# A minibinder for a Bacillales DNA ligase family protein

This site asks a binder to satisfy exposed backbone, cover hydrophobic side chains and accommodate charges of both signs, all on one surface made largely of loops and strands. The target is an ATP-dependent DNA ligase family profile domain-containing protein from Bacillales. All structures and binding effects described here are computed predictions, and none has been measured.

The target sequence, which may be one domain of the protein: MRTELKPVIPFEPELSEKVPVDAKGLWRYEIKWDGTRILTYHDQGGTRLFNRKQHERTLLYPELALFPSYCKADSVILDGEMIALGADGKPSFHEIMRRDLIRRTDRIQSAYEAVPATYMLFDIVYLNGEWVHLKPLQERLELLHQIIIPNERIQLAPAHPDGQALFQVMCNQRMEGIVCSIYIILLNK

The starting 66-residue minibinder: MRLKSRRRKGIRYFYVVEDDGSEELVAEVVTESDEDSDDVEVPNYRVVVYTEEGRERVRRRREELQ

The predicted pose of the binder on its target:
């Protein structure tokens, strides 16, 4: 056990009633996926999953068990949202809770089969011996995109350049909301 | 040159700080909290904007899951 680190406290967003005014192009806009936050830790000791409260969830999501199939790193901490779709084809908090609330190991396989889930990756905190969480988001996402091998259960969270337009779509579709992130710190021109 | 932030009276201000110490305001966010604060880790800064549907879901879940 070398640099296997204790679970980190993930960032918590601020709340706003308004999409940021973005005259300088600093922001990245994403759907707020309505699921459960899961951080993925991988090192020589294997793959472990923790929720936002640092409770272990490793056995609950077999979708993430074969780490080399979706990530090319020796060690990493990934940050994402685990979602499951309801009957209307939209992310459903109640559906993912049918997975996340299981405590008996003999119920995990049947829940996995009954409630397909997808991991929407939106950040990286640590990569191959380096803490990267204080690098600009643009750089962190470049690292993430270099190491992730997407599949039907593991996706990179898409972005949209126009936050107000994305928000309007979310309103029209009765989705939860959007996440606005500071993306680019320095635009030297 | 670096980016820093301050929240004052419900608005978080973001500044580019040049090497000579000058500051240029580059973004503002209207926040729900009005407490003063400085230097939220700007590279990790995120804000959530809920739809009306989203606010209702969060309110119901908070009431049901306590």
């Amino acid at each position: 056990m070398r640099t296997e680190l204790k679970p980190v406290i993930p960032f918590e967003p601020e709340l706003s009633e308004k999409v940021p005014v973005d005259a300088k192009g600093l922001w990245r806009y994403e759907i707020k996926w309505d699921g459960t936050r899961i951080l993925t830790y991988h090192d020589q000791g294997g793959t472990r999953l923790f929720n936002r409260k640092q409770h272990e969830r490793t056995l609950l999501y077999p979708e993430l068990a074969l780490f080399p199939s979706y990530c090319k790193a020796d060690s990493v901490i990934l940050d994402g949202e685990m979602i499951a779709l309801g009957a209307d084809g939209k992310p459903s908090f109640h559906e993912i809770m049918r997975r996340d609330l299981i405590r008996r190991t003999d119920r995990i396989q049947s829940a996995y089969e009954a409630v397909p889930a997808t991991y929407m990756l939106f950040d990286i905190v640590y990569l191959n011996g380096e803490w990267v969480h204080l690098k600009p988001l643009q750089e962190r996402l470049e690292l993430l995109h270099q190491i992730i091998i997407p599949n039907e259960r593991i996706q990179l969270a898409p972005a949209h350049p126009d936050g107000q337009a994305l928000f309007q779509v979310m309103c029209n579709q009765r989705m939860e909301g959007i996440v606005c992130s500071i993306y680019i710190i320095l635009l030297n021109k | 040159m670096r980016l820093k932030s301050r929240r004052r009276k419900g608005i978080r201000y973001f500044y580019v700080v040049e090497d000579d110490g000058s500051e240029e305001l580059v973004a503002e966010v209207v926040t729900e909290s009005d407490e003063d604060s400085d230097d939220v880790e700007v590279p990790n800064y995120r804000v959530v904007v809920y739809t009306e549907e989203g606010r209702e879901r969060v309110r119901r879940r908070r009431e049901e899951l306590q």

The binder's fourth strand hydrogen-bonds to the target's backbone at Glu14 and Ser16 on one side and Ile178 and Cys180 on the other. Its other strands and a helix supply the surrounding contacts. Each mutant is made from the best design so far and compared with it.

## Around the target's Glu14

The first mutant, Y45K, is predicted to bind about as tightly as the starting design. In the loop before the binder's fourth strand, Tyr45 hydrogen-bonds to the target's Glu14, lies against Glu14, Trp27 and Ile182, and pairs with the Ile182 backbone. Lysine trades all this for a hydrogen bond to the backbone of target Glu12. New packing elsewhere, including binder Ala27 against target Trp27, may compensate. Tyr45 stays.

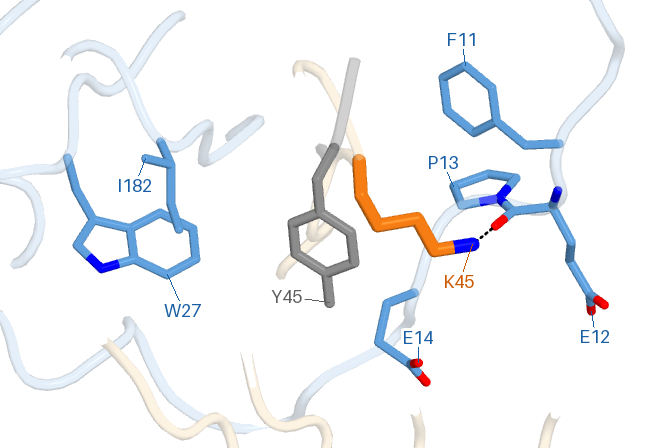
Y45K, with the old side chain gray, the new one orange and target residues, including Glu12, Glu14, Trp27 and Ile182, blue. Throughout, dashed lines are the polar contacts of just the one model drawn; only those that persist from model to model count as bonds in the text.

R12I is predicted to leave the design a poorer binder. Arg12, on the binder's second strand, forms a salt bridge with the target's Glu14, whereas isoleucine finds no lasting partner. The backbone hydrogen bond between binder Glu32 and target Leu15 also disappears. A short hydrocarbon cannot pair with a carboxylate, which probably accounts for the loss, and arginine is retained.

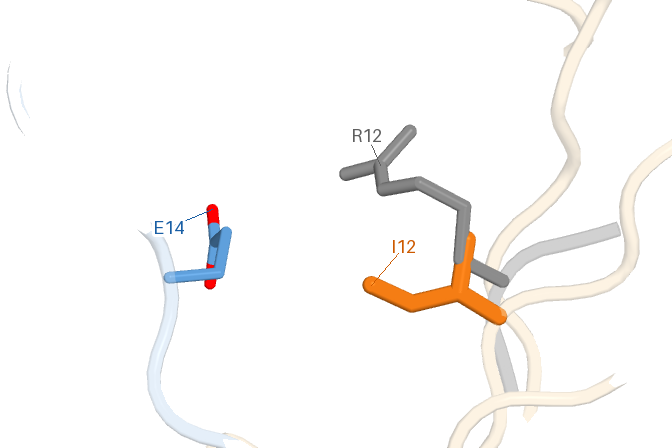
R12I beside the target's Glu14.

## The binder's helix

The R57K mutant is expected to bind about as strongly as the best design so far. The binder's Arg57 makes a salt bridge to target Asp34 and a hydrogen bond to the backbone of target Arg174. Lysine keeps only the salt bridge, suggesting that the hydrogen bond adds little. The mutation is not carried forward.

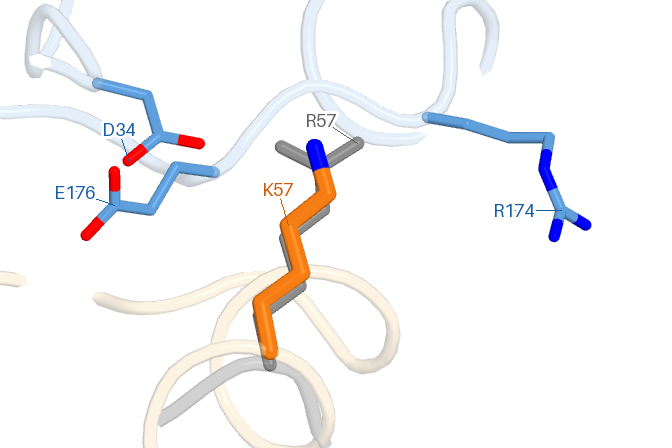
R57K with the target's Asp34, Arg174 and Glu176.

For R61L, the prediction is essentially unchanged binding. One turn along the helix, Arg61 forms salt bridges with the target's Asp34 and Glu176 and rests against Phe93. Leucine gives up the charge pairing but still meets the aromatic ring. Those salt bridges may barely repay the cost of taking charged groups out of water. The design keeps Arg61.

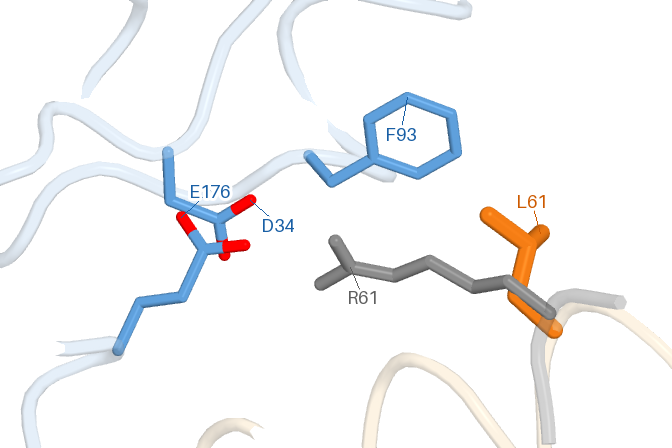
R61L with the target's Asp34, Phe93 and Glu176.

## Along the third and fourth strands

V47A improves predicted binding. Val47, in the binder's fourth strand, contacts the target's Glu14, Pro20 and Cys180. Alanine loses that packing but preserves the backbone hydrogen bond with Cys180. Meanwhile, binder Val30 gains packing and a backbone hydrogen bond with target Glu17, and binder Glu32 no longer holds its negative charge close to that glutamate. The smaller side chain plausibly lets this target loop settle more comfortably against the binder. V47A is carried forward.

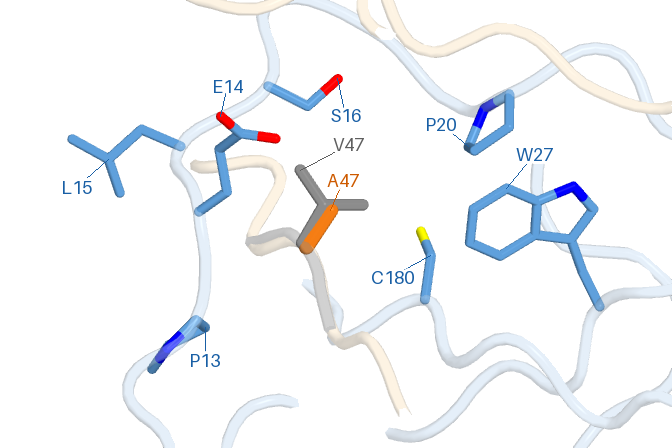
V47A among the target's Glu14, Ser16, Pro20, Trp27 and Cys180.

With V48F, the modelled binder holds the target about as firmly as with V47A alone. The binder's Val48 touches target Pro13 and Lys32 while its backbone pairs with Glu14 and Ser16. Phenylalanine preserves all of this and also reaches target Leu15 and Val179. There seems to be room for a ring but little reward for supplying one, and valine stays.

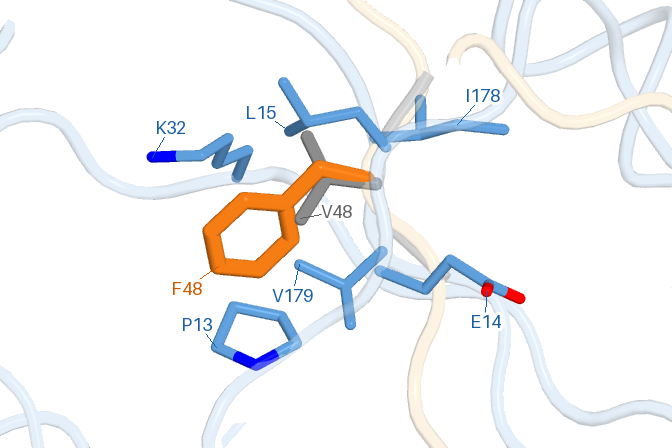
V48F with the target's Pro13, Leu15, Lys32 and Val179.

Next comes E24D, computed to be about as tight a binder as the best design so far. Glu24, on the binder's third strand, forms a salt bridge with target Lys24. Aspartate, a methylene shorter, loses it and only grazes target Lys189. The ion pair therefore appears to contribute little, and the mutation is set aside.

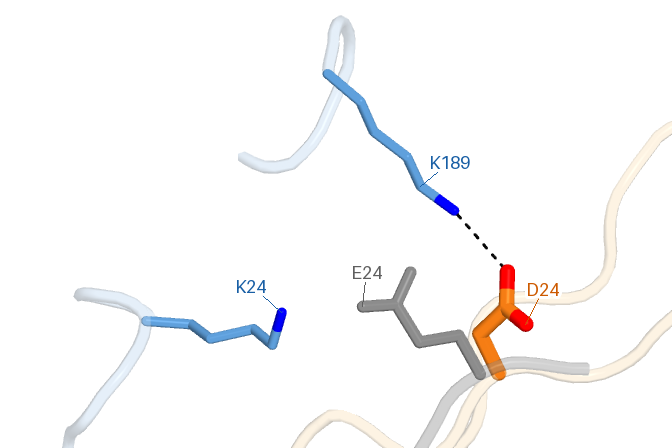
E24D with the target's Lys24 and Lys189.

V30A is predicted to leave binding much as it is. Further along the third strand, Val30 hydrogen-bonds through its backbone to the target's Ser16 and Glu17 and leans on Glu17 and Lys18. Alanine loses only the packing against Glu17, so the main chain probably does most of the work here. Val30 is kept.

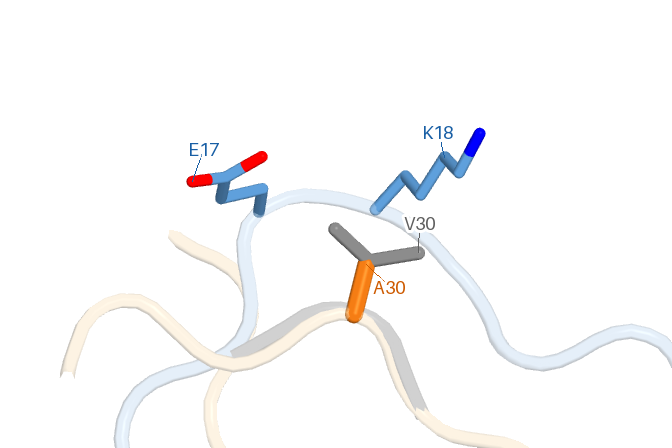
V30A beside the target's Glu17 and Lys18.

The V48I mutant is modelled to bind about as strongly as the best design so far. Isoleucine retains this fourth-strand position's backbone pairing and its contacts with target Pro13 and Lys32, and adds Leu15. As with phenylalanine, extra hydrophobic surface brings no evident benefit, perhaps because valine already supplies what the position needs. The design is left as it is.

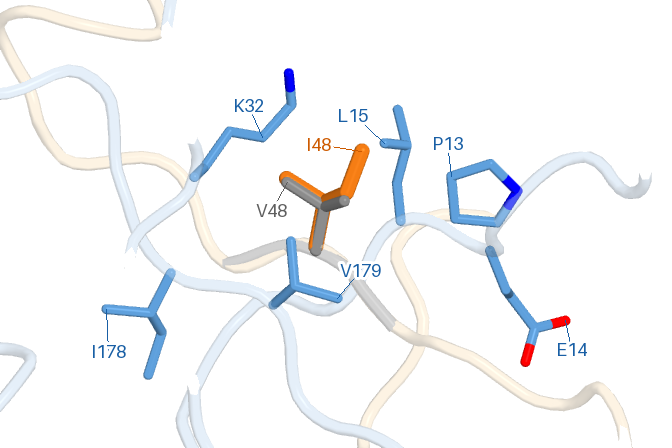
V48I with the target's Pro13, Leu15 and Lys32.

## Where the fourth strand leads into the helix

For E53D, predicted binding is about the same. Glu53, early in the binder's helix, lies against the target's Arg174 and forms a salt bridge with it. Aspartate does both, and binder Asn44 picks up a contact with target Phe11. The long, flexible arginine can presumably accommodate either acid. Glu53 remains.

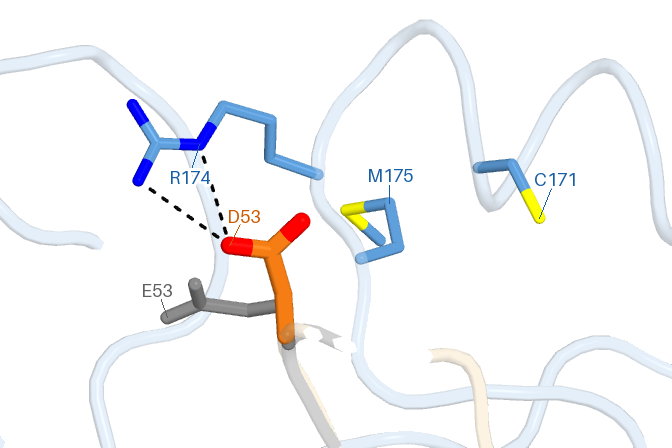
E53D with the target's Cys171, Arg174 and Met175.

T51I weakens predicted binding. Thr51, in the binder loop after the fourth strand, nestles against the target's Phe167, Met170, Cys171 and Glu176 while its hydroxyl hydrogen-bonds to the backbone of Met175 and Glu176. Isoleucine keeps the packing and the main-chain pairing with Glu176, and even adds contact with Gly177, but it has no hydroxyl. Binder Arg57 also loses its hydrogen bond to target Arg174. The likely cost is covering polar backbone without giving it a partner, and threonine is retained.

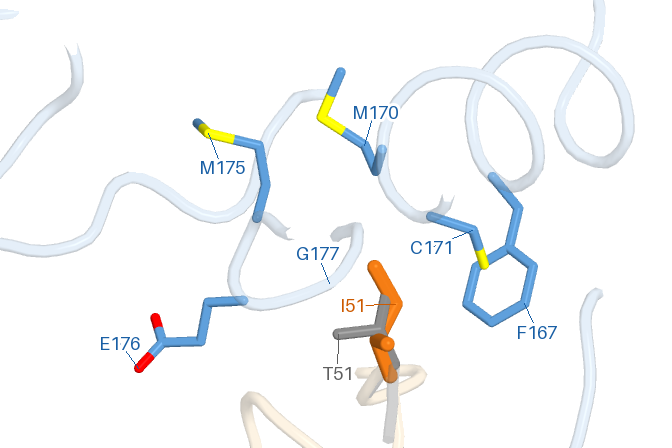
T51I among the target's Phe167, Met170, Cys171, Met175, Glu176 and Gly177.

## The amino terminus and the loop before the fourth strand

With M1I, the binder is expected to hold the target about as firmly as before. Its terminal Met1 only brushes the target's Leu186 and Leu187, whereas isoleucine settles against Leu187. Binder Asn44 also gains contact with target Phe11. A chain end may be too mobile to profit from a little more packing, and the mutation is not kept.

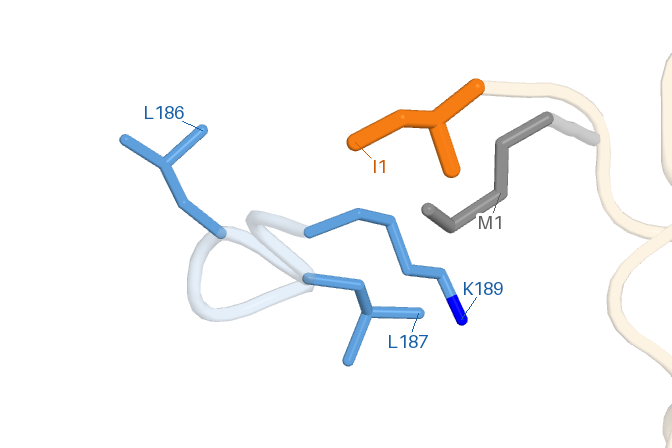
M1I near the target's Leu186, Leu187 and Lys189.

The P43E mutant is predicted to be about as tight a binder as the best design so far. The binder's loop residue Pro43 rests on target Leu134. Glutamate keeps that contact, reaches Lys135 and makes a hydrogen bond from its backbone to Arg140. Binder Arg46, however, loses its hydrogen bond to the backbone of target Phe122, so gains and losses may cancel. Proline stays.

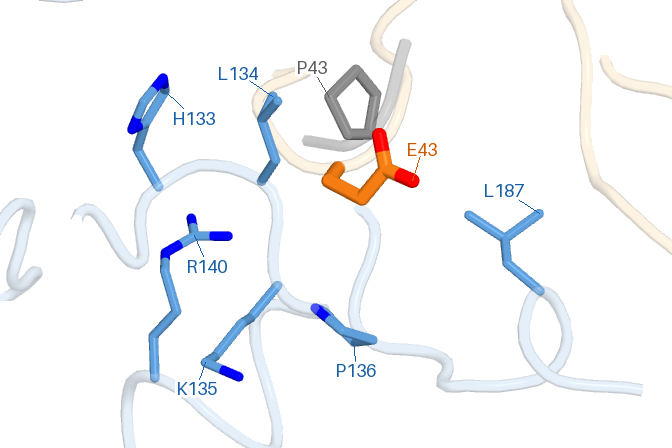
P43E with the target's His133, Leu134, Lys135 and Arg140.

L3M is predicted to make the design a better binder. Leu3, on the binder's first strand, makes only glancing contact with target Ile182, while methionine lies against Ile185. Binder Val26 also gains contact with target Leu186, and binder Asn44 with target His133. The longer, unbranched side chain probably fits the target's hydrophobic tail more readily. L3M is carried forward alongside V47A.

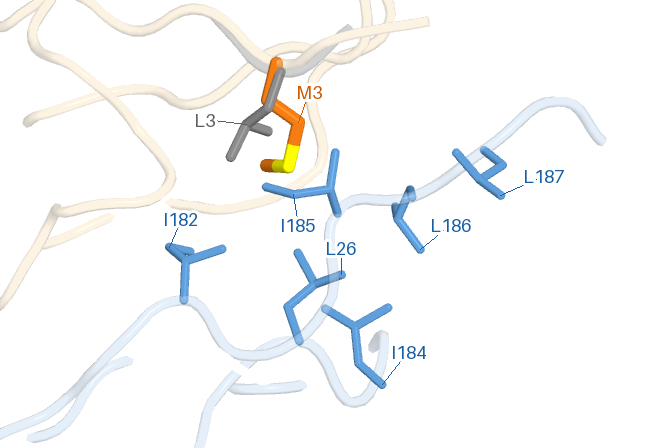
L3M with the target's Leu26, Ile182, Ile185 and Leu186.

## Side chains of the second and third strands

The V26D mutant is computed to bind far more weakly than the best design so far. Val26, on the binder's third strand, sits against the target's Lys24, Leu26 and Leu186, and aspartate holds none of them. The binder shifts on the target. Some contacts form elsewhere, but its Met3 leaves target Ile185 and its Arg7 loses a salt bridge to target Glu14. Burying a carboxylate between leucines is probably too costly, even with a lysine nearby. Valine is retained.

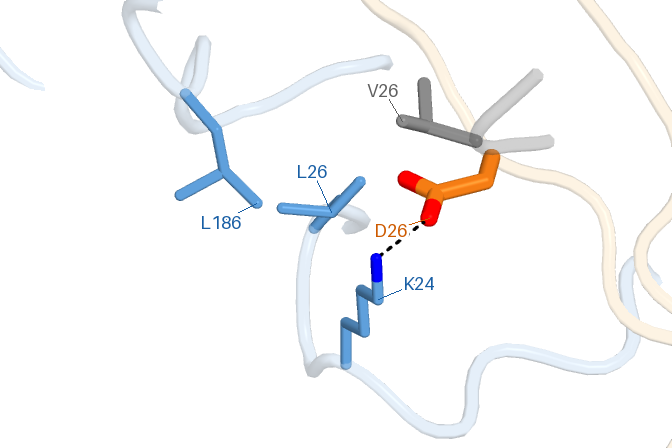
V26D with the target's Lys24, Leu26 and Leu186.

For R12Y, the prediction is greatly weakened binding. In this background, binder Arg12 both lies against target Glu14 and forms a salt bridge with it, while tyrosine scarcely reaches it. Binder Val16 and Val26 lose target Leu186, and binder Val30 loses its packing with target Glu17, despite gains at binder Tyr45 and Arg46. Together with R12I, this points to the charge pairing as what matters, though the salt bridge alone does not explain why this loss is larger. Arg12 stays.

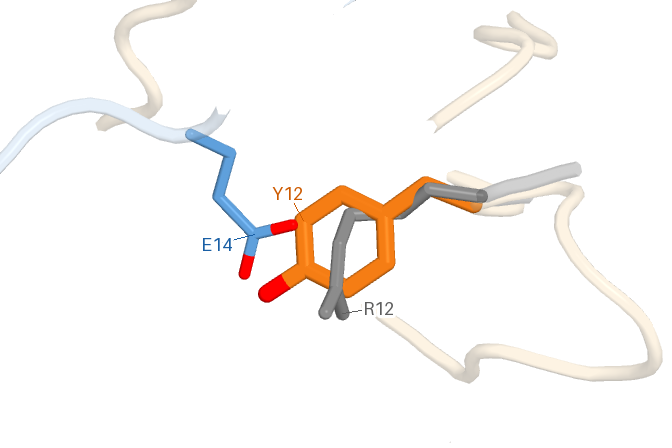
R12Y beside the target's Glu14.

## The interface as a whole

The best design overall is L3M/V47A, which has a confidently modelled interface and is predicted to bind better than the starting design.

Its sequence: MRMKSRRRKGIRYFYVVEDDGSEELVAEVVTESDEDSDDVEVPNYRAVVYTEEGRERVRRRREELQ

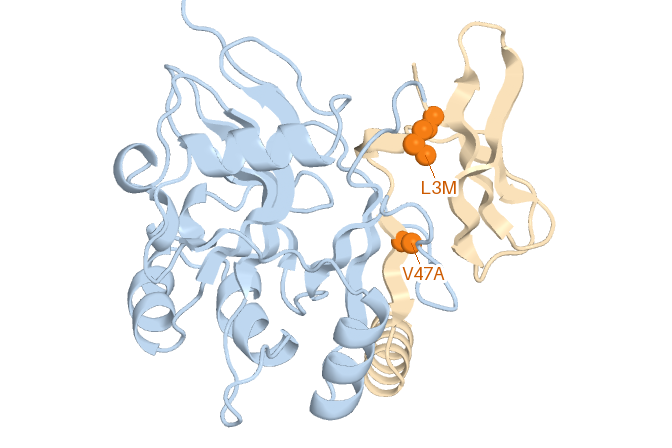
The final complex, with the target pale blue, the binder pale orange and the side chains changed by L3M/V47A as orange spheres.

The predictions favor a binder whose fourth strand pairs with the target's backbone on both sides. Within it, alanine at position 47 is preferred to valine, and extra bulk at 48 earns nothing. Around that strand, they favor arginine at 12 to meet target Glu14, a hydrophobic side chain such as valine at 26 against the target's leucines, and threonine at 51 to combine packing with hydrogen bonding. Methionine at 3 suits the tail around target Ile185.

The changes to avoid, by these predictions, are an acid at binder position 26, an uncharged replacement at 12 and loss of the hydroxyl at 51. Positions 1, 24, 30, 43, 45, 53, 57 and 61 each tolerate the one substitution tried. Salt bridges are thus not equally valuable here, and additional packing helps predicted binding only in some places.